# Editing a nanobody against a *Bartonella* glycosyl hydrolase

A histidine, its ring able both to pack and to hydrogen bond, sits among valine, isoleucine and charged side chains on the strands of this target. The protein is a glycosyl hydrolase family 65 member from *Bartonella raoultii*, and the sequence may cover just one domain. The binder was a 112-residue nanobody. Every structure and every effect on binding described here was computed, not measured.

Target: TGSAGWFYRAATQAILGINRQDDQLFLDPHLPSFWHECEVKMRFHDAVYTIKMKWGTENVLHVDGKKYAEIHTRIPLQKIGKHEIICILKSSKQKK

Starting nanobody: EVQLVESGGGLVQAGGSLRLSCVASGITISGHFLAWYRQPPGNERDWVATIWRGSIAYADSVKGRFTVSRDNAKNTLYLQMNSLEPEDTATYYCWDNDYGIWGQGTLVTVSS

Predicted starting complex, target first:
Amino acid sequence: TGSAGWFYRAATQAILGINRQDDQLFLDPHLPSFWHECEVKMRFHDAVYTIKMKWGTENVLHVDGKKYAEIHTRIPLQKIGKHEIICILKSSKQKK
Amino acid sequence: EVQLVESGGGLVQAGGSLRLSCVASGITISGHFLAWYRQPPGNERDWVATIWRGSIAYADSVKGRFTVSRDNAKNTLYLQMNSLEPEDTATYYCWDNDYGIWGQGTLVTVSS
Repeated sequence: TGSAGWFYRAATQAILGINRQDDQLFLDPHLPSFWHECEVKMRFHDAVYTIKMKWGTENVLHVDGKKYAEIHTRIPLQKIGKHEIICILKSSKQKK
Repeated sequence: EVQLVESGGGLVQAGGSLRLSCVASGITISGHFLAWYRQPPGNERDWVATIWRGSIAYADSVKGRFTVSRDNAKNTLYLQMNSLEPEDTATYYCWDNDYGIWGQGTLVTVSS
């Protein structure tokens, strides 16, 4: 069942490939094939990161409005403010 | 038939403004991850702006001067371009990542 929603769990973040280590966020994004999109909120000190993921035809990674060339990367986390991460995953199940 | 068609390009003086439109037919773009790109003469396509629901992002070179928006009722993506500079001269393309299609482009020429 496809869904969009809020969830805030360490195990869920690990399944989605969103792994924090110290002040770095390691991204190896995955989204279950039956979900159309999801949204995860992650707190880091006084900062809140909203991480939005969906399927698309080309990979995209934006962090606070900055485009990244690859979605498998690490980013430094900021300790205050509201931040946004947008990740579009290329689907291998595209219709021909 | 599925297509994206850009319009609104033309010749404008530096400091001027233009509004580009990208009209989609054969698909509904509501909720889609949409972007504007531009290709300066003799160069690669460069990312300009992205819109997905309430999330908007801009390339540093256009931030504060360009505004992306959409009108779901008209199935149209817009790019408002203000304070245009000669370096903004390019063919502008819209892109729908959900469907994997590009428009044909609209030429913007900014004279000094």

Residues are numbered sequentially along each chain, without an antibody numbering scheme. Each mutant carried one edit to the nanobody and was compared with the parent sequence, the best design up to that point.

## 1. Phe33→Met

Phe33→Met, in CDR1, scored far below the parent sequence. The phenylalanine had packed against the target's Val60 and Ile88, and with methionine the nanobody had no reliable pose. Both side chains are hydrophobic, but a flexible chain probably could not replace a flat ring on this patch.

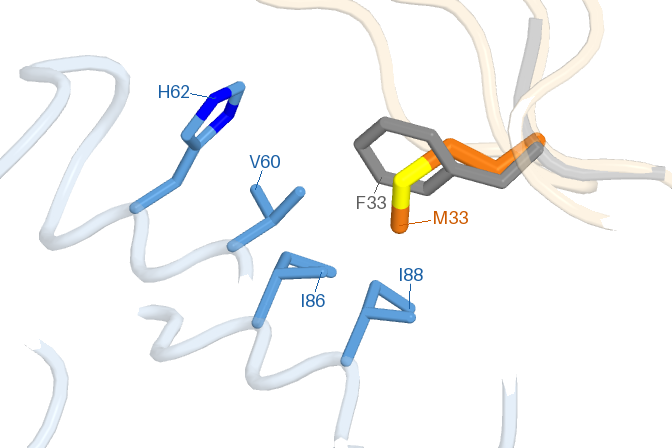
Phe33→Met laid onto the parent's pose, with the old side chain gray, the new one orange, and target Val60, His62, Ile86 and Ile88 blue. Dashes in these pictures mark polar contacts in a single prediction; the text follows the consensus of the predictions, so the two can differ.

## 2. His32→Asp

Predicted binding was far weaker with His32→Asp, also in CDR1. The histidine had made no steady contact with the target, yet the mutant could not be placed with confidence. No lost contact explains this, though the new negative charge may have disturbed the loop or its surroundings.

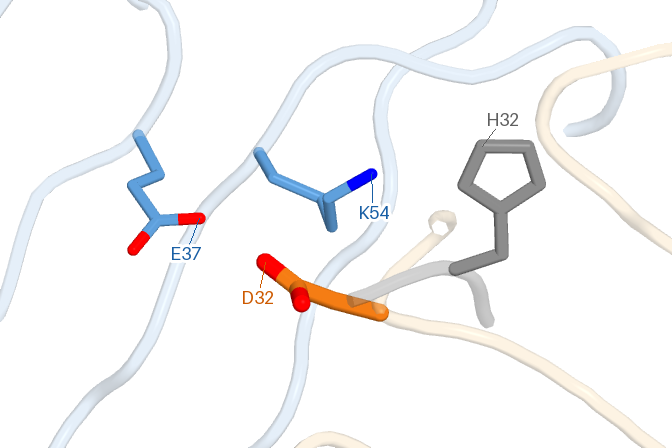
His32→Asp laid onto the parent's pose, with target Glu37 and Lys54.

## 3. Ser55→His

The CDR2 edit Ser55→His was computed to be unfavorable. The serine had hydrogen bonded to the target's Lys52 and Glu84, whereas histidine left the pose uncertain. A ring likely could not offer its polar atoms where the small hydroxyl had sat.

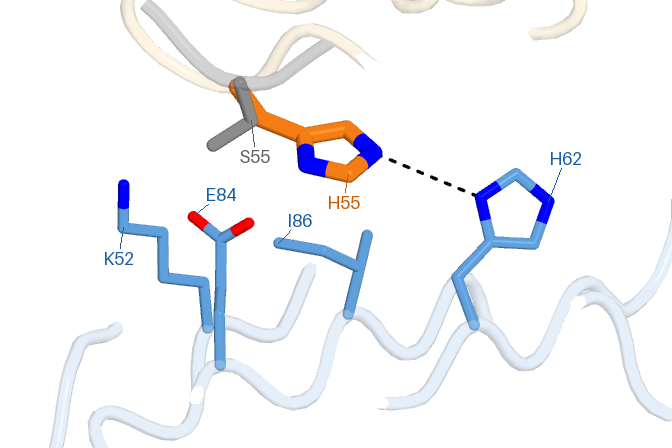
Ser55→His with target Lys52, His62, Glu84 and Ile86.

## 4. Asn97→Gly

Asn97→Gly, in CDR3, scored below the parent sequence. Glycine kept the backbone hydrogen bonds to target Thr57. It lost those from the asparagine side chain to Thr57 and the Glu58 backbone, along with packing on Glu58. Backbone pairing alone was apparently less suited to this target loop than asparagine's particular fit.

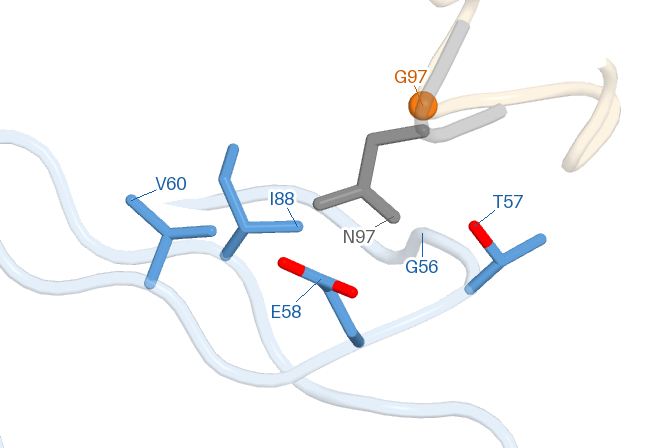
Asn97→Gly with target Gly56, Thr57, Glu58, Val60 and Ile88.

## 5. Phe33→Ile

With Phe33→Ile, predicted binding was much weaker. The ring's packing on target Val60 and Ile88 gave way to an unreliable pose. Isoleucine is stiffer than methionine and branches close to the backbone, so the two results together suggested that hydrophobicity without a ring was not enough.

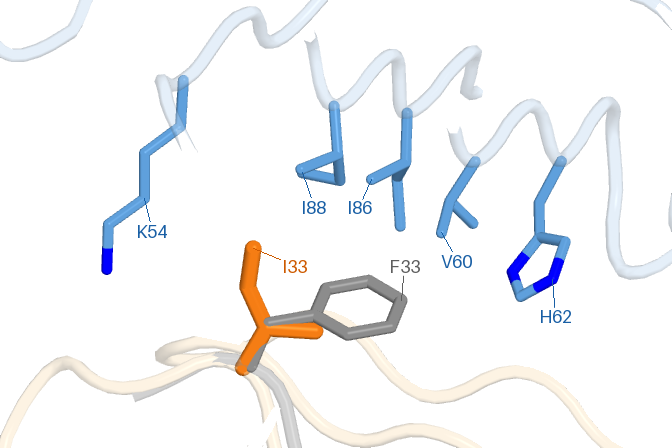
Phe33→Ile with target Lys54, Val60, His62, Ile86 and Ile88.

## 6. Ser55→Thr

Ser55→Thr was computed to be strongly unfavorable. Threonine retains the hydroxyl that serine had offered to target Lys52 and Glu84, but no dependable pose emerged. Its extra methyl may have crowded the site or turned the hydroxyl away. Size alone cannot be the whole story, since the bulkier histidine cost less.

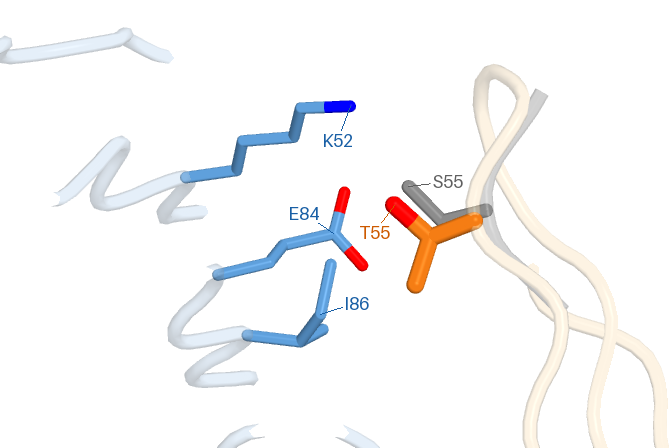
Ser55→Thr laid onto the parent's pose, with target Lys52, Glu84 and Ile86.

## 7. Arg53→Ile

Predicted binding was weaker after Arg53→Ile in CDR2. Arginine had formed a salt bridge with target Glu37, while isoleucine only grazed Glu37 and Lys52. Elsewhere, the backbone of nanobody Gly31 gained a hydrogen bond to target Lys54, and framework Tyr37 lost its bond to target Lys67. The likeliest cost was replacing the glutamate's positive partner with a short hydrocarbon.

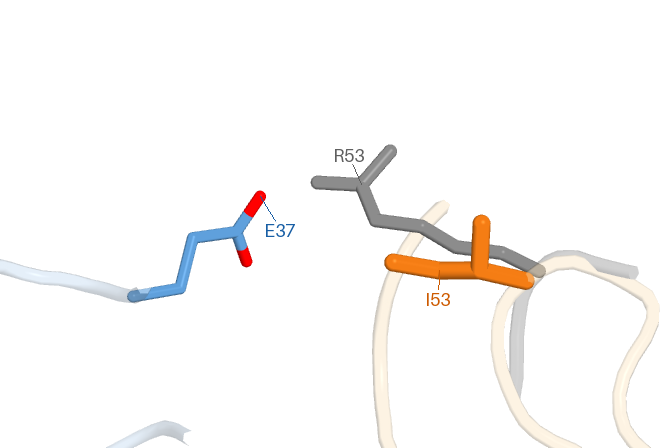
Arg53→Ile with target Glu37.

## 8. Phe33→Tyr

Phe33→Tyr scored far above the parent sequence and was carried forward. Tyrosine preserved the packing on target Val60 and Ile88, and also packed against and hydrogen bonded to target His62. The added hydroxyl plausibly let one side chain serve both the hydrophobic patch and the polar ring beside it.

Nanobody Gly31 again gained its bond to target Lys54, and nanobody Tyr37 lost its bond to target Lys67. The same exchange had accompanied the unfavorable Arg53→Ile, so it was unlikely to explain the gain alone.

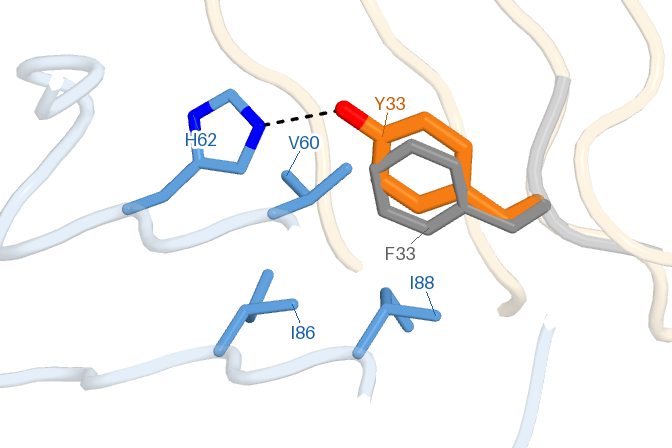
Phe33→Tyr with target Val60, His62, Ile86 and Ile88.

## 9. Trp52→Phe

Trp52→Phe, in CDR2, fell far below the parent sequence, which now included Tyr33. Tryptophan had lain across the target's Lys52, Lys54, Ile86 and Ile88, and phenylalanine gave no trustworthy pose. The double ring was probably needed to span both the isoleucines and the hydrocarbon stems of the lysines.

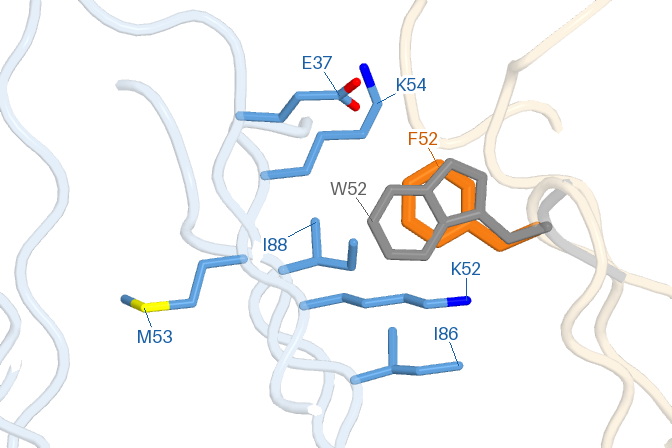
Trp52→Phe with target Glu37, Lys52, Met53, Lys54, Ile86 and Ile88.

## 10. Trp95→Asn

The CDR3 edit Trp95→Asn weakened predicted binding. Tryptophan had rested on target Glu58 and Val60, but asparagine made no lasting contact. A short polar side chain seemed to lack both the reach and the nonpolar surface to cover the valine.

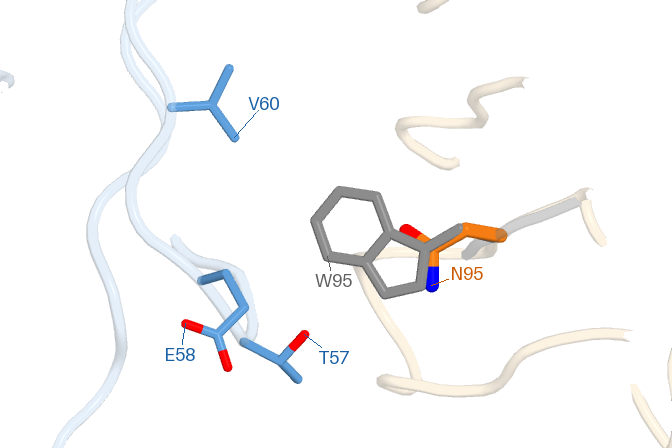
Trp95→Asn with target Thr57, Glu58 and Val60.

## 11. Tyr33→Leu

Tyr33→Leu was computed to be highly unfavorable. Leucine has neither the ring that packed on target Val60, His62 and Ile88 nor the hydroxyl that bonded to His62, and the pose became uncertain. Methionine, isoleucine and leucine had now all fared poorly here, pointing to a need for an aromatic side chain.

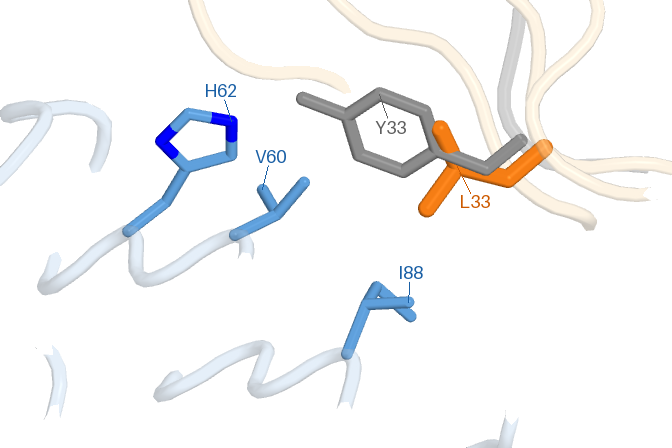
Tyr33→Leu with target Val60, His62 and Ile88.

## 12. Gly54→Thr

Gly54→Thr, in CDR2, scored above the parent sequence and was kept alongside Tyr33. Glycine had no steady target contact, and threonine merely brushed target Lys52. So light a touch does not explain the gain. Threonine may have restricted the loop between the nanobody's Arg53 and Ser55, helping to hold them toward their partners.

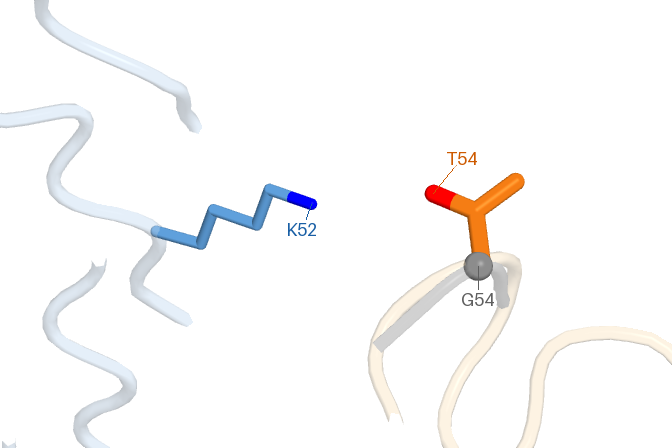
Gly54→Thr with target Lys52.

## 13. Ala57→Tyr

Ala57→Tyr, in CDR2, left predicted binding about the same and was not kept. Alanine had packed only on target Gly65. Tyrosine also reached target His62 and Ile86 and hydrogen bonded to Glu84, while nanobody Ser55 lost the packing it had by then made on Ile86. The ring may partly have taken over surface that was already covered.

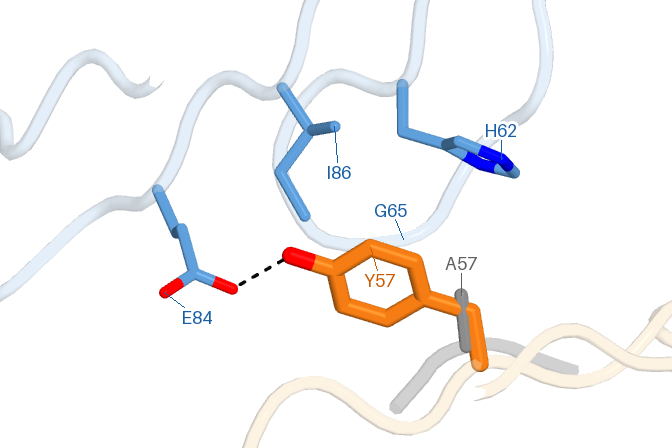
Ala57→Tyr with target His62, Gly65, Glu84 and Ile86.

## 14. Trp52→Phe

On the background containing Thr54, Trp52→Phe again scored far below the parent sequence. Tryptophan's packing on target Lys52, Lys54, Ile86 and Ile88 was once more replaced by an uncertain pose. Whatever the nearby threonine contributed, it did not appear to make up for the smaller ring.

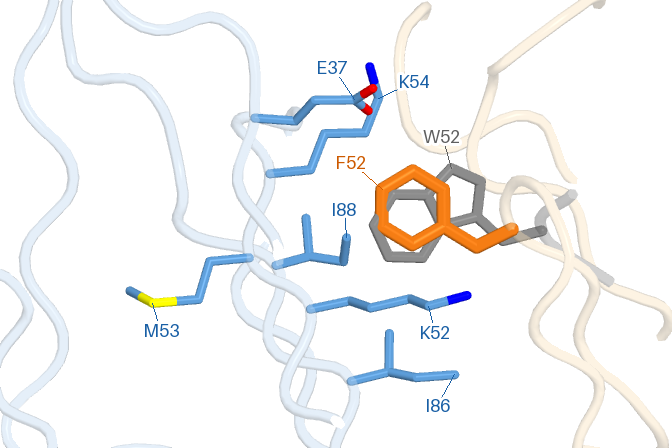
Trp52→Phe with target Glu37, Lys52, Met53, Lys54, Ile86 and Ile88.

## 15. Ser30→Arg

Ser30→Arg, in CDR1, scored roughly level with the parent sequence, so serine stayed. Neither side chain made steady contact with the target. The added length and positive charge presumably had nothing to act on.

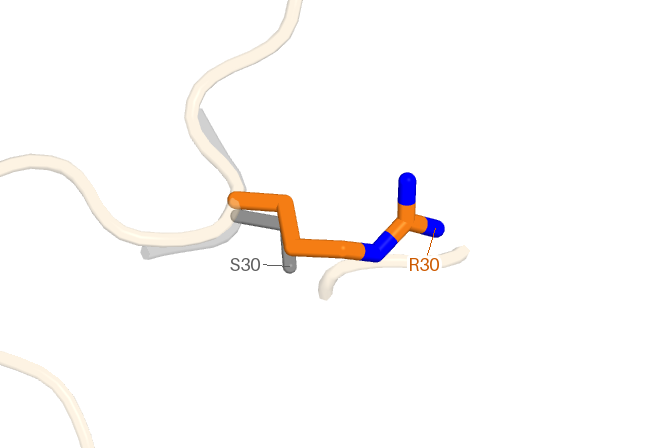
Ser30→Arg, with no target residue close enough to be drawn.

## 16. Asn97→Gln

Predicted binding was weaker with Asn97→Gln. Glutamine kept asparagine's hydrogen bonds to target Thr57 and Glu58 and its packing on Glu58, and even added packing on Gly56 and Ile88. The contacts therefore do not explain the drop. The longer chain may have made the same bonds with more strain or a greater loss of freedom.

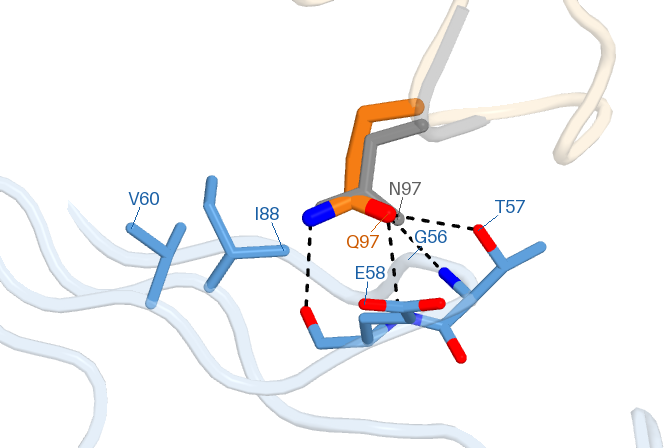
Asn97→Gln with target Gly56, Thr57, Glu58, Val60 and Ile88.

## The final design

The best design carried Phe33→Tyr and Gly54→Thr. It scored far above the starting nanobody, and its interface was predicted with confidence.

Final nanobody: EVQLVESGGGLVQAGGSLRLSCVASGITISGHYLAWYRQPPGNERDWVATIWRTSIAYADSVKGRFTVSRDNAKNTLYLQMNSLEPEDTATYYCWDNDYGIWGQGTLVTVSS

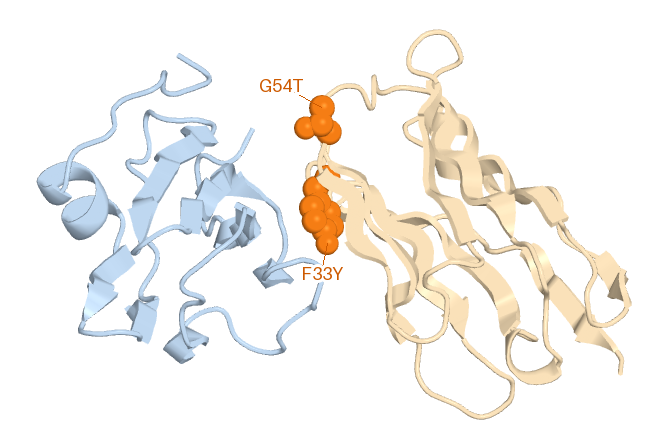
The final complex, with the target pale blue, the nanobody pale orange, and the side chains that differ from the start as orange spheres.

## What this target wants from a binder

The predictions favored large aromatic side chains over the target's strands. At nanobody position 33 that meant tyrosine, covering target Val60 and Ile88 while hydrogen bonding to His62. Tryptophan was preferred at position 52, across the target's lysines and isoleucines, and at position 95, against its Glu58 and Val60.

Around that core, they favored closely fitted polar residues: Arg53 for target Glu37, Ser55 for target Lys52 and Glu84, and Asn97 for the target's Thr57–Glu58 loop. Threonine was preferred to glycine at nanobody position 54, despite little direct contact. Nanobody Trp47 packed on target His62 and Lys67, and Asp98 formed a salt bridge with target Lys54, but neither was tested.

The predictions argued against aliphatic side chains at position 33, aspartate at 32, and even seemingly conservative swaps at 52, 55 and 97. Extra contacts alone, as with Tyr57 or Gln97, did not bring stronger predicted binding.